Our target was a TPR repeat-containing protein from Amycolatopsis, of which the sequence shown may be a single domain.

Target sequence: MTSVEREAARLEDLLRADPANTAAALDLAQLSLLPLRDDEEADRLALDVLVREPGQPRAVLLHSYVCLHYWLLDENIAEAAAMLAGVIDRGEELGAAPMLLDQARRRLDPKLPPDIALLRLSVSAEPAWVLNHQRLAWALHAAGDDAGARREYEAATASVLDASVELDPVTESFHDCFTGRTVTVDWLIKDRERVLGR

Starting binder, our first baseline: MKKFNKKIARNLQYLAYKYGSEDLQEMADDLMENYSEDKIEELIRRLLEELKDTKYYLDILETLYDVDPDLVYDF

A model of the two together, with the target as the first chain:
């Protein structure tokens, strides 16, 4: 039995003992996304939490992720955007929620440029997350600020985690979904060349 | 060969229908029925080539990165 299967079984046991165990439900929802690849179960678990705790920050984040990457329907994306805005207004999940909100708004209105202010908020909250810097680099480029974009690519490169670092399954899944942990230095170099031309 | 990945397939279909030509929509429908790595790569190549000079190019790249950064590594 893999470490993922052991952790999922442990979380399932906790939920059987206490179906209102929010932490266990959210950890299992995270594993259900990756590596278990069961978006329906992940969303079911997140929504069950949201029934009991409307606006629960991590549940909003997970449900929004499913809406943006799996359901792909405008009304689901609009609901996610409203919930993400609420989480951000309360100062919660600032590492990931602003970037997801920016994406949700641009999916609903493709004419919008990337929202630099939202992306800076995510960078400020979690300056070690590769994806935050990478998306800010794209936003700065779109606004004509290639010097700023290069500085953010440098910060993204400095934030790349050593691939040999072992994480517990839930933490690893969170990083795979929200932080850009799987992105390598070579990948960032190619992205910069594609976007900036050098 | 990669196993069926619902996230890849659904996002490629989403992009094809939102931004793509009828030909791209047909390719995406075929991918849903006859999933293969070669079809994924060809659909991505066509999406990026056909839309590279449009205002939608960044959104397409973003969606592909969110699905799997490796999908765009060679493009």
């Amino acid at each position: 039995m893999t470490s993922v299967e052991r952790e999922a079984a442990r979380l399932e046991d906790l939920l059987r003992a206490d179906p209102a165990n929010t932490a266990a439900a959210l950890d299992l929802a995270q594993l259900s996304l990756l590596p278990l690849r069961d978006d329906e179960e992940a969303d079911r678990l997140a929504l069950d939490v949201l029934v009991r705790e409307p606006g629960q920050p991590r549940a909003v984040l997970l449900h929004s992720y499913v809406c943006l990457h799996y359901w792909l329907l405008d009304e689901n994306i609009a609901e996610a955007a409203a919930m993400l805005a609420g989480v951000i207004d309360r100062g919660e999940e600032l590492g990931a929620a602003p970037m997801l909100l920016d994406q949700a708004r641009r999916r609903l209105d493709p004419k919008l440029p990337p929202d630099i202010a939202l992306l800076r908020l995510s960078v400020s909250a979690e300056p070690a997350w590769v994806l935050n810097h990478q998306r800010l680099a794209w936003a700065l480029h779109a606004a004509g600020d290639d010097a700023g974009a290069r500085r953010e690519y440098e910060a993204a490169t400095a934030s790349v985690l050593d691939a040999s670092v072992e994480l517990d399954p839930v933490t690893e899944s969170f990083h795979d979904c929200f932080t850009g942990r799987t992105v390598t230095v070579d990948w960032l170099i190619k992205d910069r060349e594609r976007v900036l031309g050098r | 060969m990669k196993k069926f990945n619902k996230k890849i397939a659904r996002n490629l279909q989403y992009l094809a229908y939102k931004y793509g030509s009828e030909d791209l929509q047909e390719m995406a429908d075929d991918l849903m029925e006859n999933y293969s790595e070669d079809k994924i790569e060809e659909l991505i190549r066509r999406l990026l080539e056909e839309l590279k000079d449009t205002k939608y190019y960044l959104d397409i790249l973003e969606t592909l990165y969110d699905v799997d950064p490796d999908l765009v590594y060679d493009f």

Everything said here about binding, structures and outcomes alike, was computed rather than measured in a laboratory.

## Variant 1: D70H

We began with one mutation, D70H, in the loop near the binder's C-terminus. It was expected to reduce affinity strongly, so the starting design remained the baseline. D70 had only grazed the target's W187, whereas H70 packed against the target's T182. Elsewhere, the salt bridge to the target's D39 passed from the binder's K6 to its K7, and K7 gave up its hydrogen bond to the target's Y65. With one contact gained at the mutated position and others merely exchanged, the contacts did not explain so large a predicted loss.

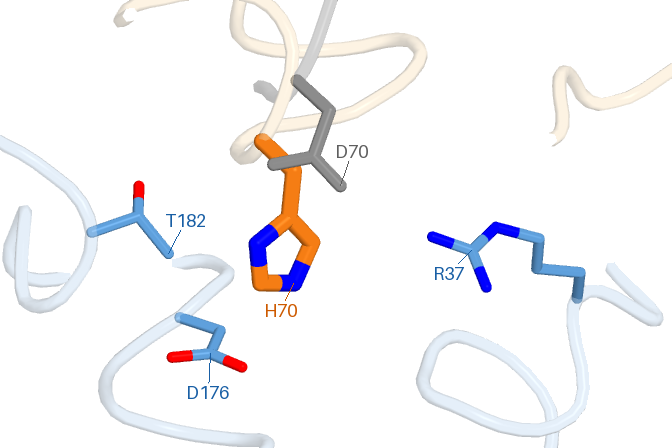
D70H with the old side chain in gray, the new one in orange and the target's R37, D176 and T182 in blue. The close-ups each come from a single predicted structure, whose polar contacts are dashed; a bond that most other predictions lack is treated as absent in the text.

## Variant 2: I40F, D66S and V72L

This variant changed I40 in helix 3, D66 in helix 4 and V72 in the C-terminal loop. Together the mutations were expected to reduce affinity, and the baseline stood. Residue 40 had no steady target contact before or after. D66 had formed a salt bridge with the target's R135 and a hydrogen bond to its Q103; S66 had neither, though its backbone now hydrogen-bonded to the target's Y65. L72 packed on W187, but the backbone hydrogen bond from position 72 to R194 was gone. Losing a negative charge opposite R135 may have contributed, but the binder also shifted, and three mutations together could not be separated.

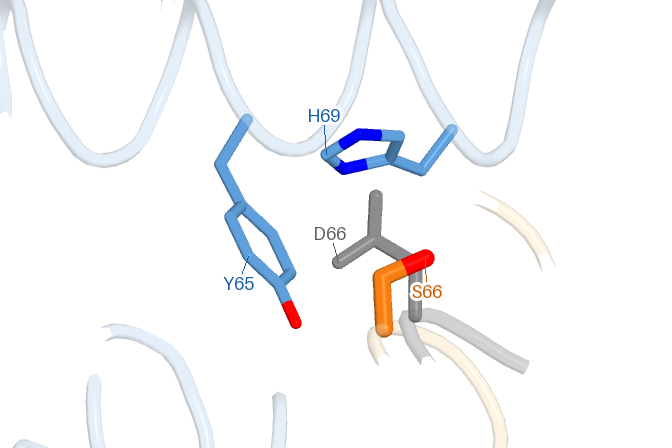
D66S, drawn with the target's Y65 and H69.

## Variant 3: Y14F

Next came Y14F, a single mutation in helix 1 that removed only a hydroxyl group. It was expected to reduce affinity strongly, and the starting design was kept again. Y14 had packed on the target's L72; F14 did so too, and also reached R107. The neighboring N11 lost its packing on L72, while R10 gained a hydrogen bond to the backbone of the target's Y70. The old hydroxyl had made no recorded bond to the target, so the contacts left this result unexplained.

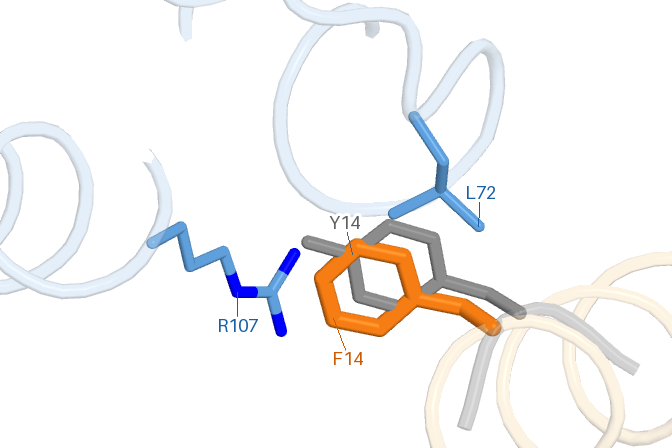
Y14F, drawn with the target's L72 and R107.

## Variant 4: L58R, E62D and Y65Q

Three helix 4 residues changed here: L58R, E62D and Y65Q. The prediction was a large reduction in affinity, with no change of baseline. R58 still packed on the target's W138, as L58 had. D62 kept the salt bridges to R106 and R135 but no longer packed on Q103 and W138. The binder's Y65 had packed on W138, W187 and D191 and hydrogen-bonded to D191 and R194; Q65 kept only the packing on W187. Replacing an aromatic ring with a smaller polar side chain plausibly hurt, although this variant could not isolate that effect.

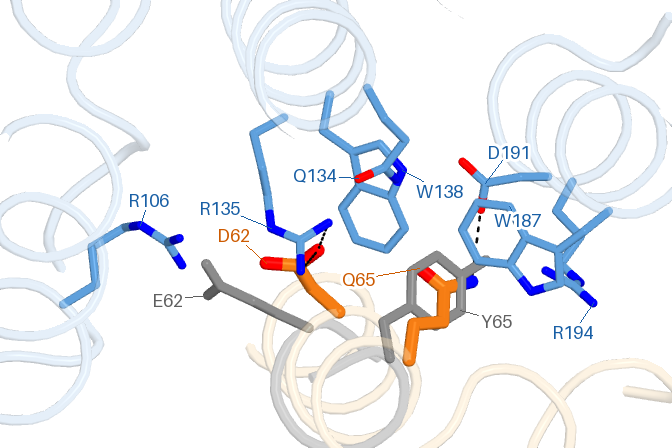
Y65Q and E62D, drawn with the target's R106, Q134, R135, W138, W187, D191 and R194.

## Variant 5: K7M, Y14F, D70H and V72L

This variant combined K7M and Y14F in helix 1 with D70H and V72L in the C-terminal loop. It was expected to enhance affinity, and all four mutations were carried into a new baseline. M7 kept packing on the target's Y70 but lost the hydrogen bond to Y65 that K7 had made. F14 packed on L72 and R107. H70 had no steady contact, while L72 of the binder packed on W187 and kept its backbone hydrogen bond to R194. That added greasy contact may have helped. Still, Y14F and D70H had each looked unfavorable alone, so the predicted benefit belonged to the combination.

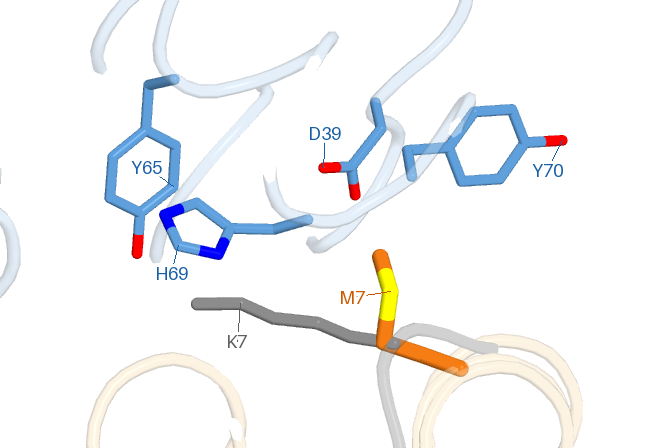
K7M, drawn with the target's D39, Y65, H69 and Y70.

## Variant 6: F14I, D59E, E62N and Y65R

On the new baseline we tried F14I in helix 1 with D59E, E62N and Y65R in helix 4. This set was expected to reduce affinity strongly, so none of it was kept. I14 still packed on the target's L72 but not on R107. E59 paired with R106, where D59 had paired with R107. N62 hydrogen-bonded to Q134 and R135 but lost the salt bridge to R106. R65 gained a salt bridge with D191 and stayed on W187, yet lost packing on L131 and V183. Removing the negative charge at 62 beside the arginines was one plausible cost; the binder's shift and the other mutations clouded the picture.

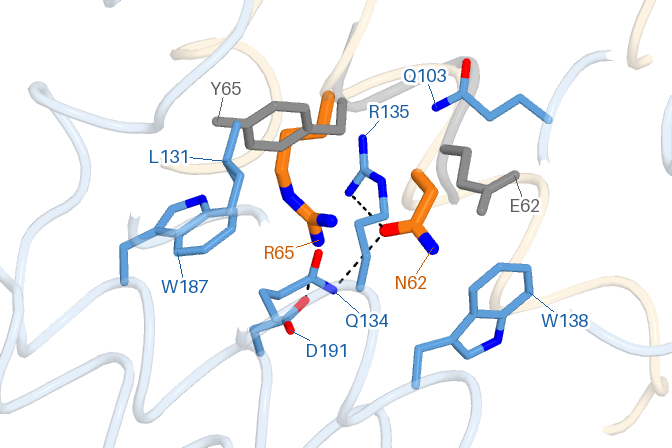
E62N and Y65R, drawn with the target's Q103, L131, Q134, R135, W138, W187 and D191.

## Variant 7: F4N, L58E, V67P and P69R

This variant carried F4N in helix 1, L58E and V67P in helix 4, and P69R in the following loop. It was expected to reduce affinity strongly, and the baseline was unchanged. The model could not place this binder reliably, so there were no new contacts to interpret. Before the change, F4 had packed on the target's R37, L58 on P114 and W138, and P69 on W187, with a backbone hydrogen bond there as well. V67 had only brushed R37. Proline fits poorly within a helix, so V67P may have disturbed helix 4, but no single mutation could be blamed.

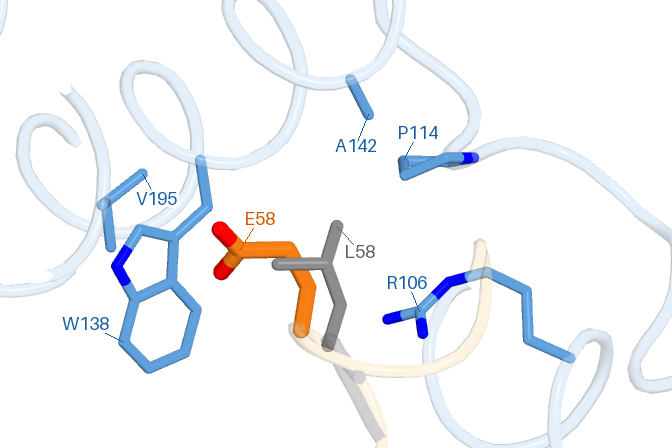
L58E, drawn with the target's R106, P114, W138, A142 and V195.

## Variant 8: F4H, K18E, L58G and Y73F

Here F4H and K18E fell in helix 1, L58G in helix 4 and Y73F in the C-terminal loop. A large reduction in affinity was expected, and the baseline held. Again the predicted placement was too uncertain to read new contacts. In the baseline, F4 had packed on the target's R37, and K18 had packed on R107 while hydrogen-bonding to its backbone. L58 had covered P114 and W138, and Y73 had hydrogen-bonded to D186. Glycine has no side chain to replace leucine's cover over W138, a likely but unisolated part of the loss.

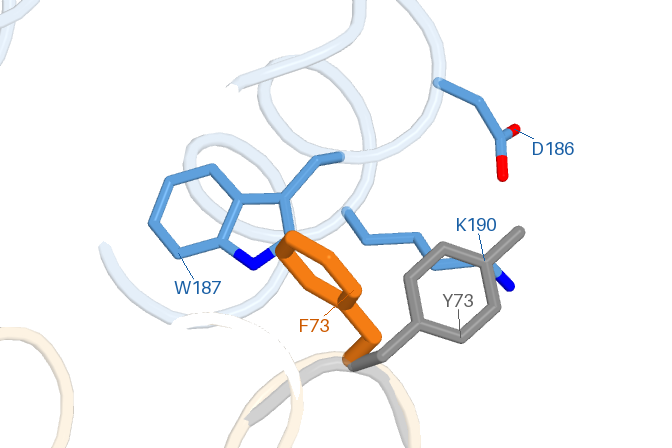
Y73F, drawn with the target's D186, W187 and K190.

## Variant 9: F4L, L58I and D59L

The mutations were F4L in helix 1 and L58I and D59L in helix 4. Together they were expected to reduce affinity, and the baseline stayed. L4 packed on the target's R37, much as F4 had. I58 held W138 but lost P114. L59 packed on R106 and R107, but the salt bridge from D59 to R107 was gone. Trading a negative charge for a greasy side chain beside two arginines may explain part of the decline. K18 also switched from R107 to a salt bridge with D74.

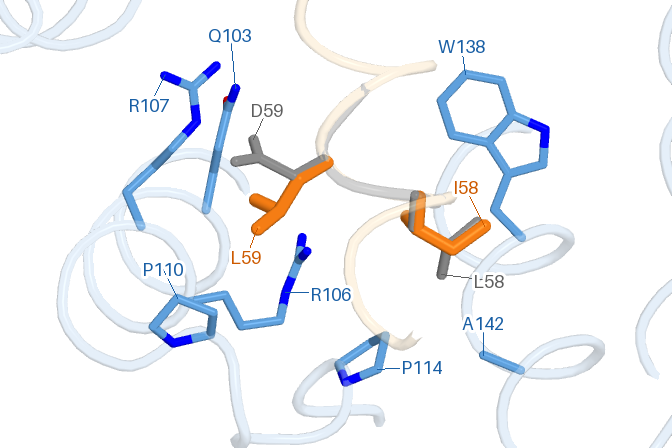
D59L and L58I, drawn with the target's Q103, R106, R107, P110, P114, W138 and A142.

## Variant 10: K3E, R10E, L61M and F75Y

We then tested K3E and R10E in helix 1, L61M in helix 4 and F75Y at the C-terminus. The set was expected to reduce affinity strongly and was not carried forward. K3 had formed a salt bridge with the target's D38; E3 had no steady contact. R10 had hydrogen-bonded to the backbone of Y70, while E10 only skimmed Y70 and L72. M61 kept W138 and added R194, and residue 75 stayed at the fringe near R194. Reversing a positive charge near D38 was plausibly unfavorable, though the four mutations were not separated.

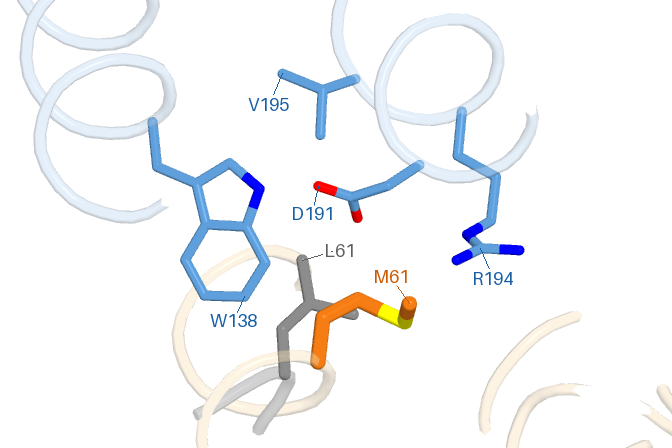
L61M, drawn with the target's W138, D191, R194 and V195.

## Variant 11: D66S

D66S returned, this time alone, in helix 4. It was expected to reduce affinity, leaving the baseline in place. S66 kept its backbone hydrogen bond to the target's Y65 and its contacts with H69, but the hydrogen bond to Q103 and the salt bridge to R135 disappeared. Since this was the only mutation, the loss of negative charge facing R135 was a reasonable explanation in this context.

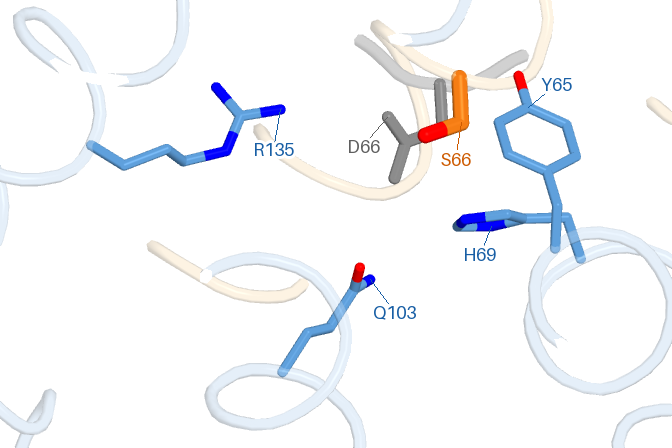
D66S, drawn with the target's Y65, H69, Q103 and R135.

## Variant 12: F4E, F14Y, M32A and L72V

This variant joined F4E and F14Y in helix 1, M32A in helix 2 and L72V in the C-terminal loop. It was expected to reduce affinity, and the baseline survived. E4 still packed on the target's R37, and Y14 touched the same L72 and R107 as F14. Residue 32 had no steady target contact either way. V72 kept its backbone hydrogen bond to R194 but exchanged packing on W187 for packing on R194. The smaller side chain's loss of W187 may have mattered, but the result belonged to the group.

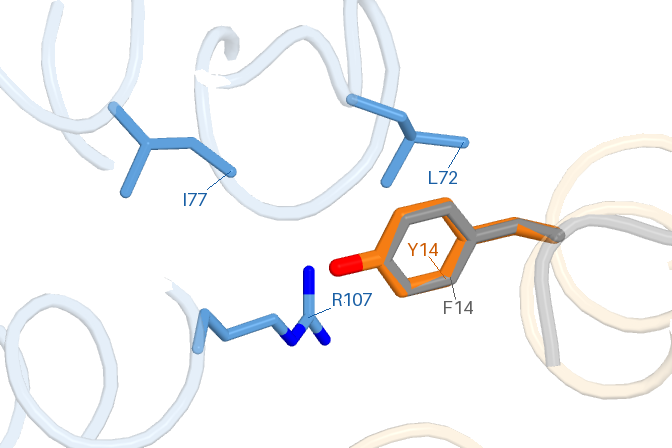
F14Y, drawn with the target's L72, I77 and R107.

## Variant 13: V67I

V67I was a single mutation near the end of helix 4, adding one carbon to a greasy side chain. It was expected to enhance affinity and became part of the new baseline. Both V67 and I67 merely brushed the target's R37. The visible gain was nearby, where the binder's P69 now packed on V183. Slightly more hydrophobic bulk may have helped indirectly, but the contacts offered little direct explanation.

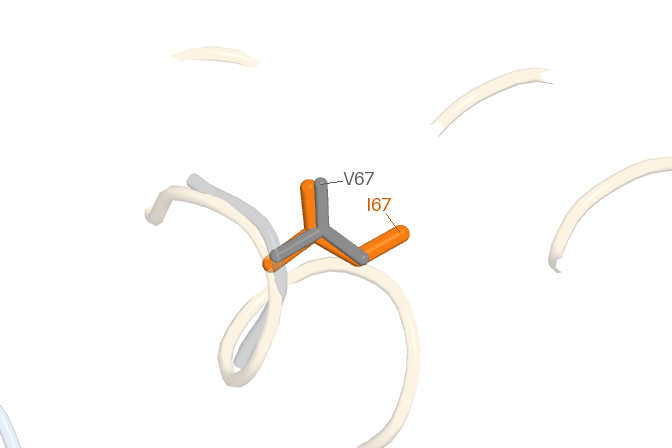
V67I, with no target residue close enough to be drawn.

## Variant 14: D66S

D66S was tried once more, now beside I67. It was expected to reduce affinity strongly, so D66 remained in the baseline. S66 contacted the target's H69 but lost the backbone hydrogen bond to Y65, the hydrogen bond to Q103 and the salt bridge to R135. The binder's P69 also came away from V183 and W187. As before, missing negative charge opposite R135 was a plausible cause.

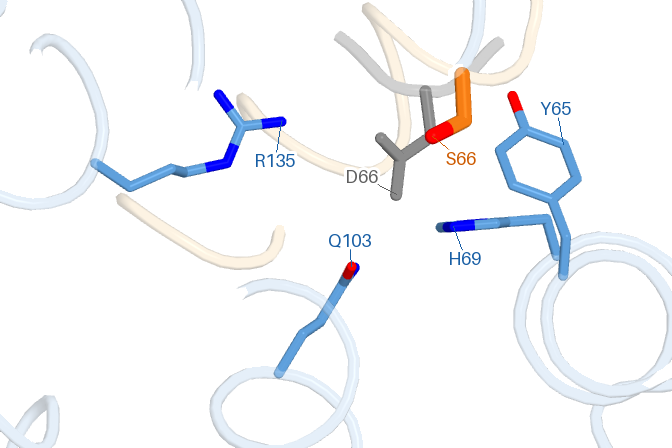
D66S, drawn with the target's Y65, H69, Q103 and R135.

## Variant 15: F4R, R46Q and D66S

Now D66S arrived with F4R in helix 1 and R46Q in helix 3. The trio was expected to enhance affinity, and all three mutations entered the new baseline. S66 again lost Q103 and R135, but it kept the backbone hydrogen bond to the target's Y65 and contacted H69. R4 packed on R37, despite their like charges, and residue 46 had no steady contact before or after. The binder shifted: K3 now paired with D39, M7 packed on Y70 and N11 on H69, while K18 let go of R107. These new helix 1 contacts may have offset the losses at 66, but the trio's benefit could not be divided.

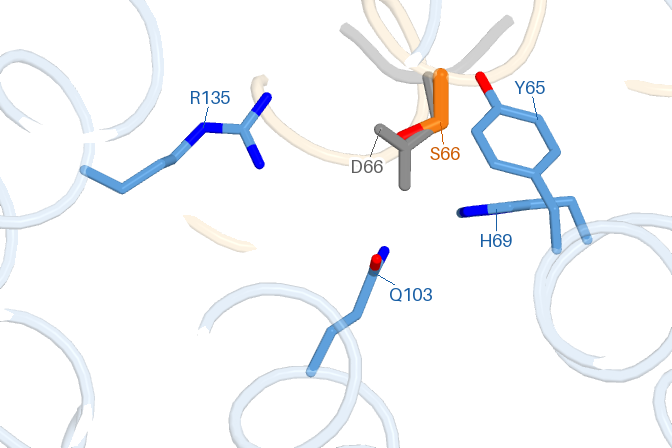
D66S, drawn with the target's Y65, H69, Q103 and R135.

## Variant 16: K18M, Y65E and L72F

The mutations here were K18M in helix 1, Y65E in helix 4 and L72F in the C-terminal loop. They were expected to reduce affinity strongly, and the baseline was retained. K18 had formed a salt bridge with the target's D74; M18 had no steady contact. The binder's Y65 had packed on L131, V183 and W187 and hydrogen-bonded to the backbone of D176. E65 replaced all that with a salt bridge to R135. F72 packed on W187, which L72 had only grazed. Losing the aromatic side chain at 65 was a likely cost, though not an isolated one.

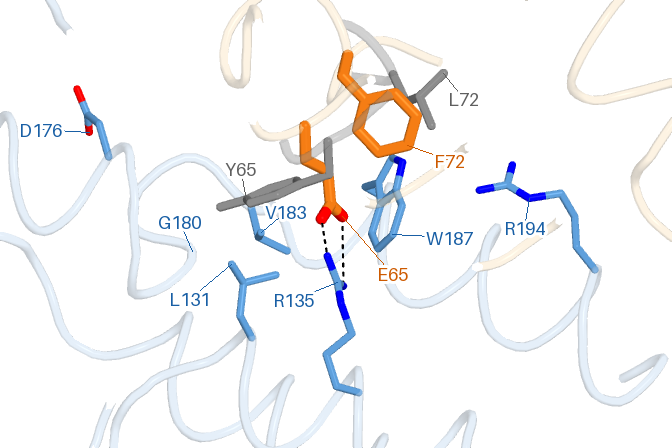
Y65E and L72F, drawn with the target's L131, R135, D176, G180, V183, W187 and R194.

## The design we ended with

The best design was the baseline set by variant 15. It carried F4R, K7M, Y14F, R46Q, D66S, V67I, D70H and V72L, and its predicted affinity was far better than that of the starting binder.

Final binder: MKKRNKMIARNLQFLAYKYGSEDLQEMADDLMENYSEDKIEELIRQLLEELKDTKYYLDILETLYSIDPHLLYDF

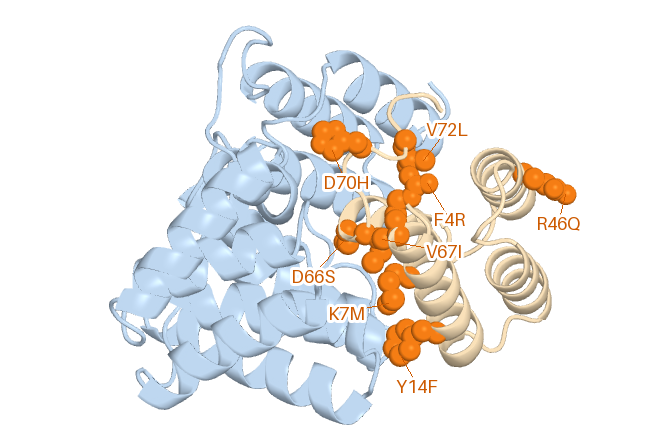
The whole final complex, with the target in pale blue, the binder in pale orange and the side chains that differ from the start as orange spheres.

## What this target wanted

The predictions favored a helix 4 that combined greasy and acidic side chains. At 58, leucine covered the target's W138; every variant replacing it with R, E, G or I did worse, always alongside other mutations. At 65, tyrosine was favored for its broad packing around W187, and the groups containing Q, R or E all fared much worse. D59 and E62 suited the target's arginines, so losing their negative charge was best avoided, with the same caution about grouped mutations.

In helix 1, the predictions favored positive charge at 3 and 18, facing the acidic D39 and D74, and a methionine at 7 against Y70. Phenylalanine at 14 packed well in the final design, but its value depended on context. In the C-terminal loop, leucine at 72 was kept, while groups bringing valine or phenylalanine there lost.

Position 66 carried the clearest warning. Serine was unfavorable alone on two baselines, yet was accepted alongside F4R and R46Q. Isoleucine at 67 was the only single mutation predicted to help, so small greasy additions there deserve attention, even when direct contacts say little.